Designing a nanobody against an FeS cluster biogenesis protein

The target is an FeS cluster biogenesis domain-containing protein from unclassified Bacillota, and its sequence may represent just one domain. The binder is a nanobody. Every structure here is predicted, and every statement about binding is inferred from those predictions, with nothing measured.

Target sequence: MRITDNAKIVLQKVMLENERDCLWVGLQETCCGTSISVALAIAAEDDKVIEINGVPVIMQLEAVERADSIEIDEKDGQLFFNDTQAADCANCSH

Starting nanobody: QVQLVESGGGLVQVGGSLRLSCVVSGSNFDKHDMGWYRQAPGKRREMVADIDSDGDTAYAGSVKGRFTISRDNAKKTSYLQMNNVKPEDTGVYYCRLAQFITYWGQGTQVTVSS

In silico complex, binder last:
Amino acid sequence: MRITDNAKIVLQKVMLENERDCLWVGLQETCCGTSISVALAIAAEDDKVIEINGVPVIMQLEAVERADSIEIDEKDGQLFFNDTQAADCANCSH
Amino acid sequence: QVQLVESGGGLVQVGGSLRLSCVVSGSNFDKHDMGWYRQAPGKRREMVADIDSDGDTAYAGSVKGRFTISRDNAKKTSYLQMNNVKPEDTGVYYCRLAQFITYWGQGTQVTVSS
């Protein structure tokens, strides 16, 4: 996983505003299949914290391979992923 | 600071109904997707229902036709109406708020008794 300098600034601000000290990155099963999910967390003593561009991250073991092709970037104050997954889900009812 | 508070969980008889609520504070709630997930003992947390910022809904196949998700943007609240509940609906129900960052509530227990 990569994090741009601009995304780092926004992520640090969001973590501070929500009293969290790291990102949690994992896989989330949805009706559209499995996707990368990002949340805020507080690292415990037994958490495996890695740093990505100076951002502390707890990465779910199952997410490591999928996250390898992901870059978190920022545009106009908005965070987004580079390397988007399949867009539509035919199995979820609208 | 973003906070999600679930309520409305409890004991319900098979075939009964229950309504869960999730109140959100500290966010631009109009721009976020909201959802409900559940986790049964010994199982992974699974998607139950989702409602996007435009009001479009999606459901897991196991609950379609029985559960209804809705949102009230004025109250910053998401609802899950659970009808015709089954024993397999037992678990902890989590509210989800997401755009890029996902936020979770603390969970509310739903127990379906025979």

Numbering runs sequentially along each chain and follows no antibody scheme. The target's site includes strand residues Leu27 to Glu29, Ser37 to Leu40, Ile72 and Leu79 to Phe81. Around them lie the helical Asn18 and loops bearing Glu19, Arg20, Thr30, Cys31 and Asn91 to His94.

At the start, the binder's CDR3 lies along the strands, its CDR2 is near the target's tail, and its framework Arg44 forms a salt bridge with the target's Glu29. Each mutant is made from the working design, the best so far, and compared with it.

Q: What does T57S/Y103L do to the starting nanobody?

A: It is predicted to impair binding, and the mutant cannot be placed reliably on the target. In CDR2, Thr57 only grazes the target's Ser93 and His94, while in CDR3, Tyr103 rests against the target's Leu40. Trading that broad ring for leucine may be the larger disturbance, but the pair does not isolate it.

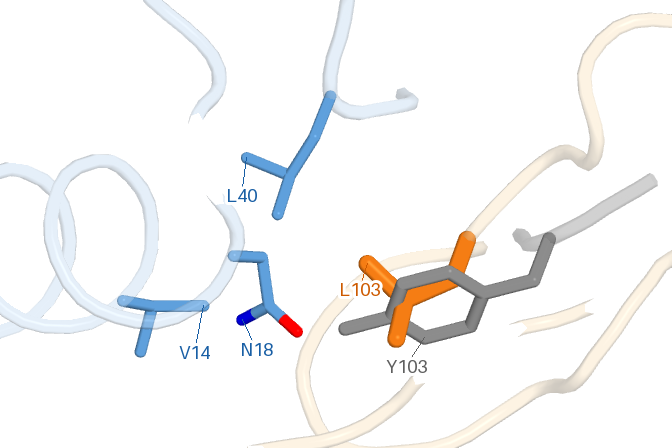
Y103L near the target's Val14, Asn18 and Leu40, with the old side chain gray, the new one orange and target residues blue. The close-ups each come from a single predicted structure, whose polar contacts are dashed; the text counts only contacts that most of the models share.

Q: How does I101V fare?

A: Computed binding goes down. Ile101 of CDR3 sits against the target's Val38 and Leu40, and with valine no dependable complex emerges. Valine keeps the branched, nonpolar character but is a carbon shorter, which suggests that a close fit matters here.

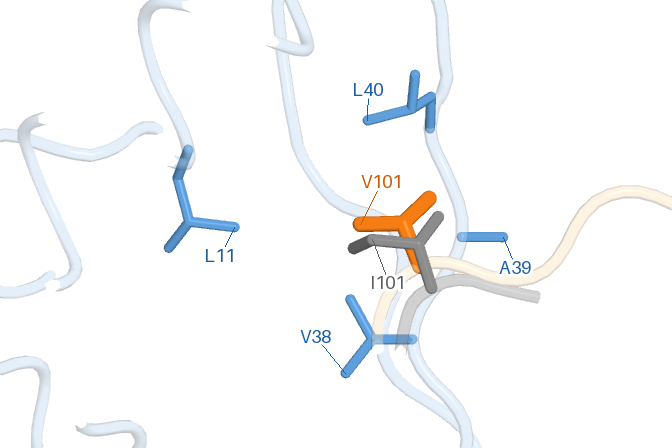
I101V beside the target's Val38, Ala39 and Leu40.

Q: What about T57S/Q99D?

A: The pair is predicted to be tolerated, with no gain, so the working design stays. Ser57 brushes the target's Ser93 and His94 as threonine did. In CDR3, Asp99 gives up the hydrogen bond from Gln99 to the target's Gln78, so that bond appears dispensable. Tolerance of Ser57 also points toward Y103L as the earlier difficulty.

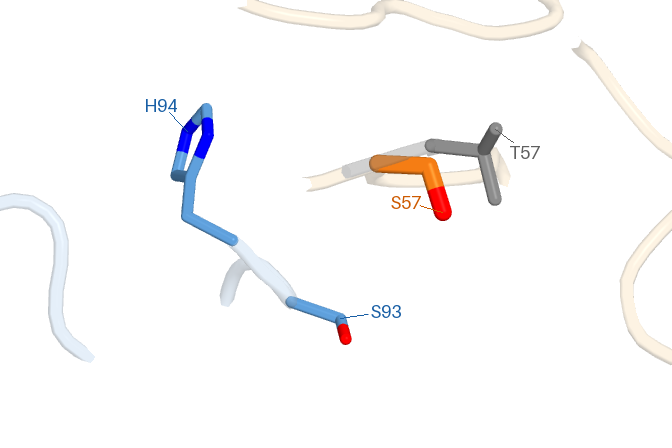
T57S next to the target's Ser93 and His94.

Q: What happens with F100Y/I101Y?

A: This mutant is predicted to bind more weakly, and its placement is uncertain. Phe100 of CDR3 nestles among the target's Val38, Ile72, Leu79, Phe80 and Phe81, with the binder's Ile101 alongside. A new hydroxyl at 100 and a bulky ring at 101 could each upset this nonpolar contact.

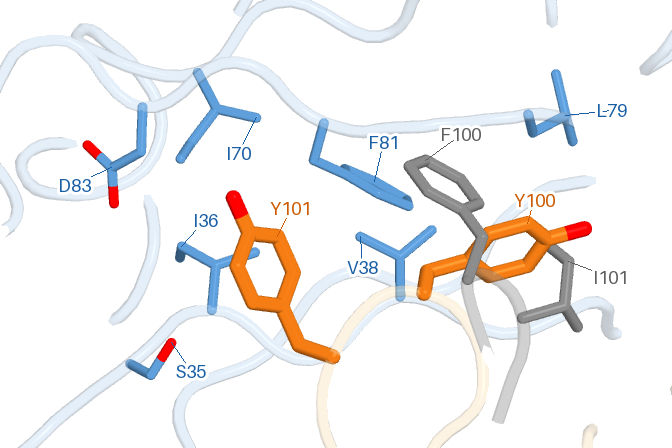
F100Y/I101Y with the target's Val38, Leu79 and Phe81 among the residues drawn.

Q: What is the effect of F100N/T102G?

A: Computed binding is about level, and neither substitution is kept. Asn100 retains contact with the target's Phe80 and Phe81 but leaves Val38, Ile72 and Leu79. In CDR3, Gly102 loses threonine's hydrogen bond to the target's Ser37, yet pairs backbone to backbone with Leu40 as well as Val38.

The binder shifts, moving Ile101 from the target's Leu40 to Leu79 and Phe80 and bringing Gln1 against the target's Glu17. This rearrangement may make up for the missing ring.

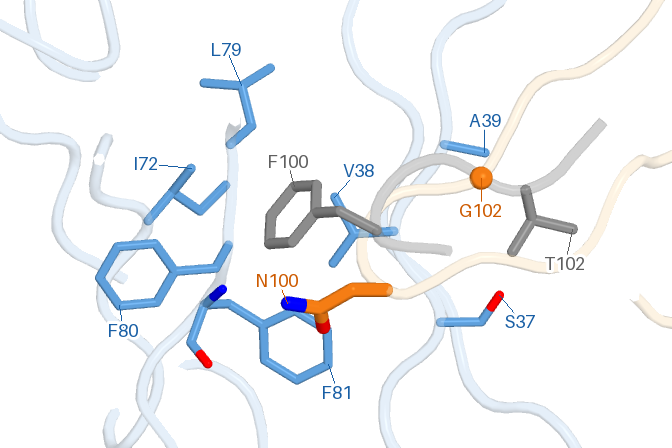
F100N/T102G near the target's Ser37, Val38, Phe80 and Phe81.

Q: And H32K/T102G?

A: It is predicted to be damaging, with no trustworthy binding arrangement. His32 in CDR1 has no consistent contact with the target, whereas Thr102 bonds to the target's Ser37 and Val38. Glycine may loosen CDR3, but it was tolerated alongside Asn100, so the contacts leave the cause open.

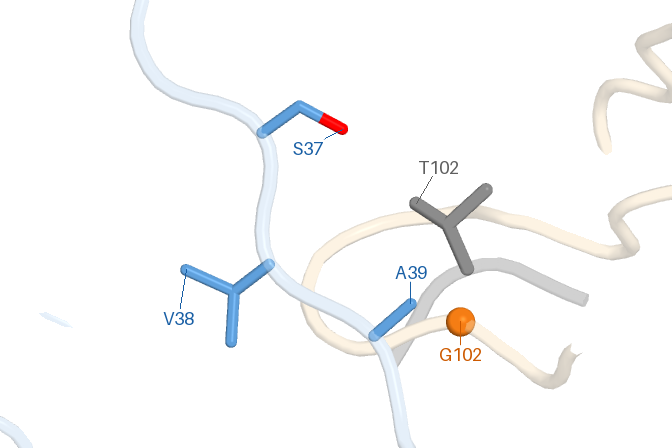
T102G beside the target's Ser37, Val38 and Ala39.

Q: How does F100S/T102G compare with the working design?

A: Computed binding goes down, and the complex becomes uncertain. The mutant removes both the Phe100 ring from the target's nonpolar patch and the Thr102 hydroxyl from the target's Ser37. It differs from F100N/T102G only at 100, so serine may be too short to keep asparagine's contacts with the target's Phe80 and Phe81.

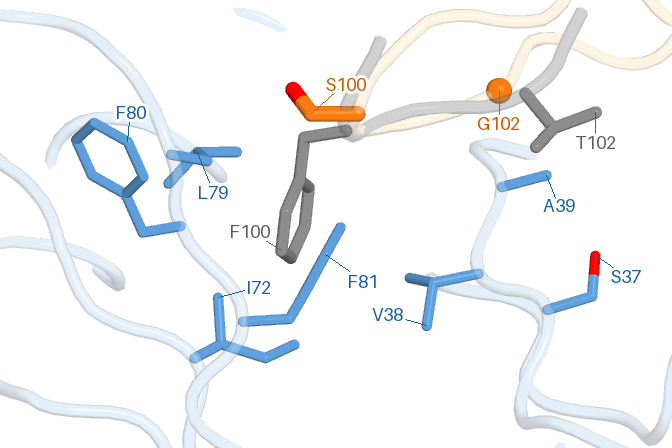
F100S/T102G near the target's Ser37, Val38, Leu79 and Phe81.

Q: What comes of Y59I/I101V?

A: Weaker binding is predicted, without a reliable placement. Tyr59 of CDR2 makes only glancing contact with the target's Cys92, while Ile101 leans on the target's Val38 and Leu40. I101V was damaging alone, so this says little about Ile59 except that it offers no rescue.

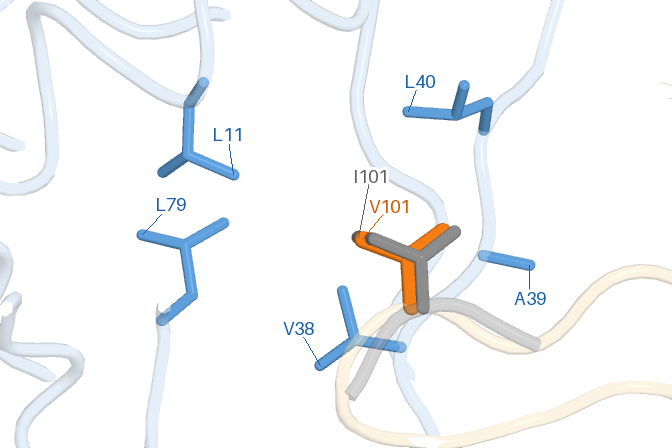
I101V with the target's Val38, Leu40 and Leu79.

Q: What does F100D/Y103I do?

A: It is predicted to improve binding and becomes the working design. Asp100 gives up phenylalanine's extensive packing and just skims the target's Gln78, Leu79 and Phe81. Ile103 keeps contact with the target's Leu40 and adds Asn18.

Elsewhere, the binder's Gln1 meets the target's Glu19, Val2 makes a backbone hydrogen bond to Arg20, and Arg44 reaches Leu27. Thr102 loses its backbone pairing with the target's Val38. The gain may come from this reseating of the nanobody, and neither substitution can be credited separately.

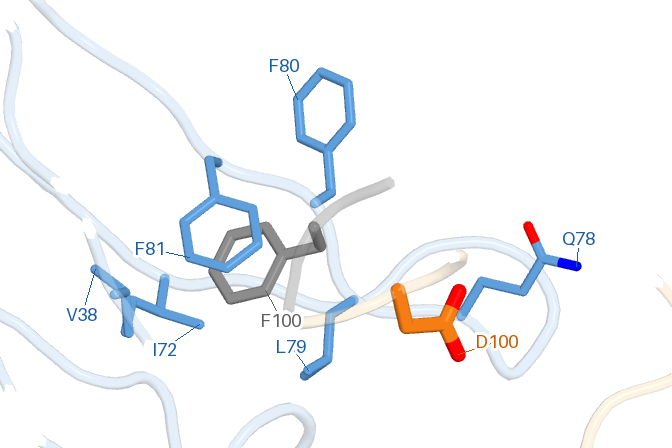
F100D near the target's Gln78, Leu79, Phe80 and Phe81.

Q: On this working design, how does Q99N/I103Y fare?

A: It is predicted to bind far more weakly and cannot be positioned with confidence. Gln99 by now has no regular partner on the target, and Ile103 contacts the target's Asn18 and Leu40. Tyrosine occupied 103 at the start, so the contacts offer no clear explanation; an effect on the shape of CDR3 is possible.

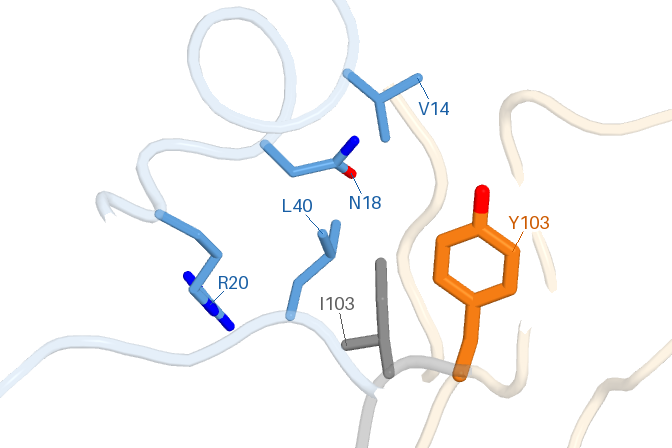
I103Y beside the target's Asn18, Arg20 and Leu40.

Q: What about I103G alone?

A: Computed binding drops sharply, leaving no dependable complex. Glycine removes the side chain that touches the target's Asn18 and Leu40, and it makes the backbone more flexible. Position 103 appears to need a substantial side chain.

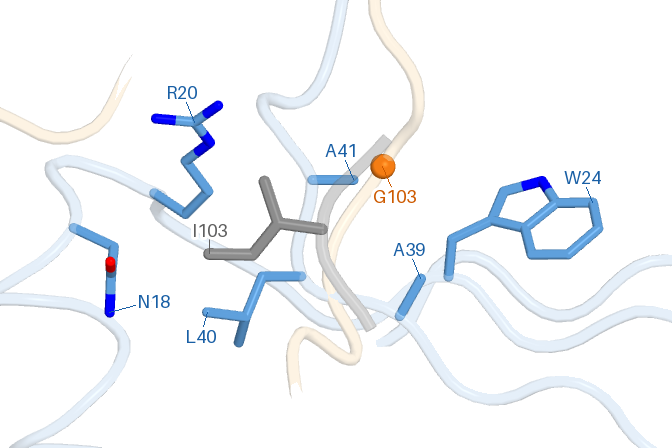
I103G laid onto the earlier design's pose, near the target's Asn18, Arg20 and Leu40.

Q: What follows from A58L/T102G?

A: The pair is predicted to be severely damaging, and the binder's position is unresolved. Ala58 of CDR2 lightly touches the target's Ser93 and His94. Thr102 now rests on the target's Ala39 and pairs with the backbone of Leu40. Glycine could unsettle that pairing, though the added bulk at 58 cannot be excluded as a cause.

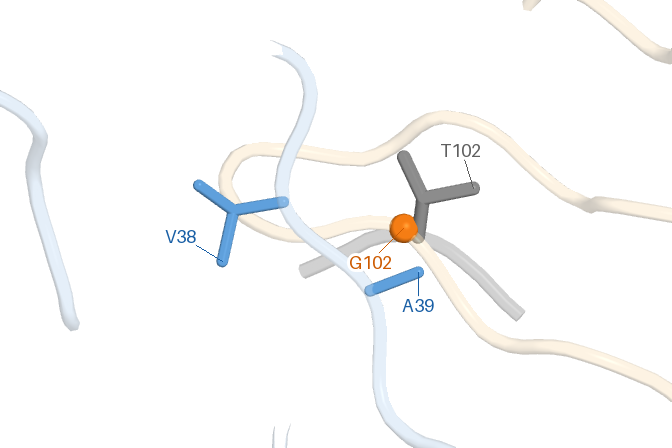
T102G next to the target's Val38 and Ala39.

Q: What is the effect of A98G?

A: It is predicted to be advantageous and is carried forward. Neither alanine nor glycine at this CDR3 position holds a contact with the target. However, the binder's Thr102 regains backbone pairing with the target's Val38, while Ile101 leaves the target's Ala39. Glycine may let the loop settle more comfortably along the strand.

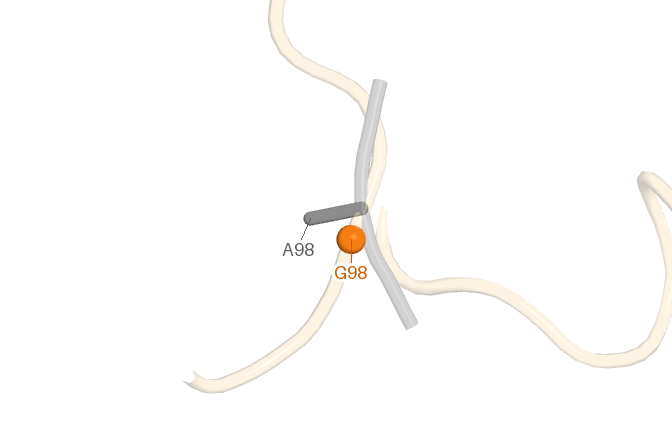
A98G, with no target residue close enough to be drawn.

Q: With Gly98 in place, what does I101R do?

A: It is predicted to impair binding greatly, and no credible complex results. Ile101 is surrounded by the target's Val38, Leu40, Leu79 and Phe81. Arginine would bring a long, charged side chain into this greasy setting. Together with the valine result, this suggests that both size and chemistry matter at 101.

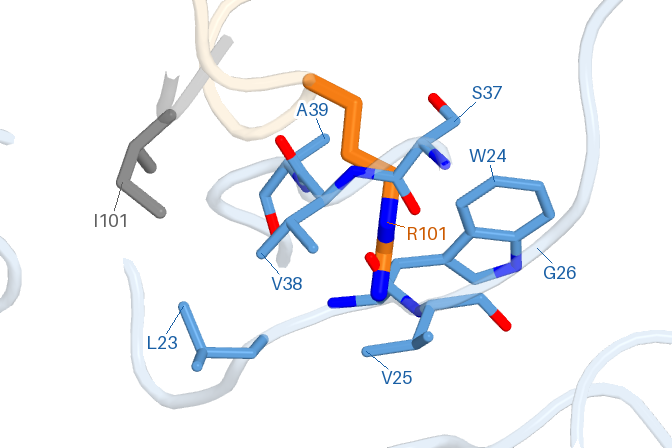
I101R laid onto the earlier design's pose, near the target's Leu23, Val25 and Val38.

Q: How does A58L/I103Y turn out?

A: Computed binding goes up, and this becomes the working design. Where alanine grazed the target's tail, Leu58 lies against Cys31, Cys92, Ser93 and His94. Tyr103 keeps the contacts with the target's Asn18 and Leu40, adds Arg20 and hydrogen-bonds to Asn18. The binder's Val2 gains a backbone hydrogen bond to the target's Asn18, and Ile101 exchanges the target's Phe81 for Ile72.

Both larger side chains plausibly fill available space, but their shares are unknown. Each appeared earlier in a damaging pair, before Gly98 was present, so accompanying changes evidently matter.

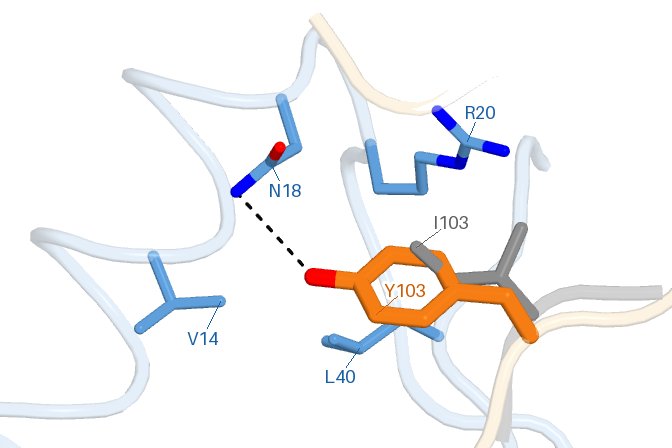
I103Y with the target's Val14, Asn18, Arg20 and Leu40.

Q: What happens with L58A/D100Y?

A: Much weaker binding is predicted, with no reliable placement, and the working design stays. Alanine cuts back the leucine that contacts the target's Cys31 and tail. Asp100 now lies against the target's Phe80 and Phe81 and hydrogen-bonds to the Phe81 backbone, an arrangement that bulky tyrosine is unlikely to preserve. Either change could contribute.

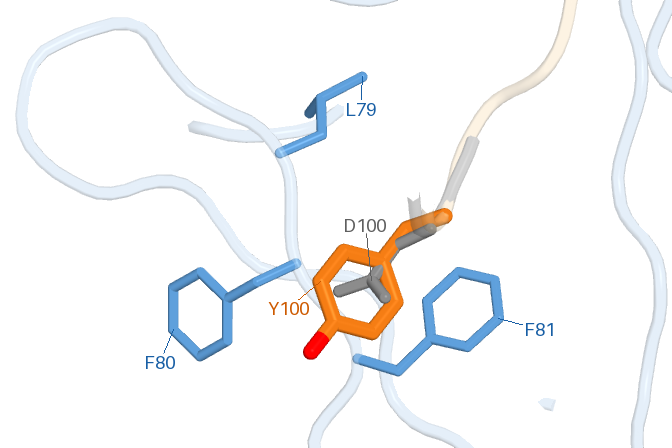
D100Y beside the target's Leu79, Phe80 and Phe81.

The best design overall carries A58L/A98G/F100D, with position 103 back at tyrosine. It is predicted to bind far more tightly than the start, through a confidently modelled interface.

Final nanobody: QVQLVESGGGLVQVGGSLRLSCVVSGSNFDKHDMGWYRQAPGKRREMVADIDSDGDTLYAGSVKGRFTISRDNAKKTSYLQMNNVKPEDTGVYYCRLGQDITYWGQGTQVTVSS

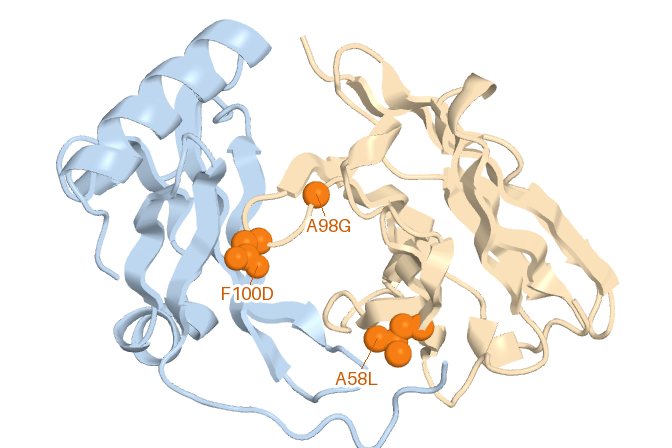
The whole final complex, with the target pale blue, the binder pale orange and side chains that differ from the start as orange spheres.

The predictions favor a binder whose CDR3 runs along the target's strand from Val38 to Leu40. They favor isoleucine at binder position 101 for the target's Val38, Leu40, Ile72 and Leu79, and threonine at 102, pairing through its backbone with that strand. Position 103 suits a sizeable side chain, with tyrosine offering both packing and a hydrogen bond to the target's Asn18. Glycine is favored at 98, and aspartate at 100 can reach the backbone of the target's Phe81, although it is never tested alone.

Beyond CDR3, the favored design sets Leu58 against the target's Cys31 and tail, where the binder's Thr57 and Tyr59 add backbone hydrogen bonds. Its Gln1 and Val2 engage the target's Asn18 to Arg20. Framework Arg44 forms salt bridges with the target's Glu29 and Glu62, while the binder's Arg45 and Met47 bond to the Glu29 backbone.

The predictions argue most directly against valine or arginine at 101 and glycine at 103. On evidence from paired substitutions only, they also discourage tyrosine or serine at 100, tyrosine at 101, leucine at 103 and, in most settings, glycine at 102.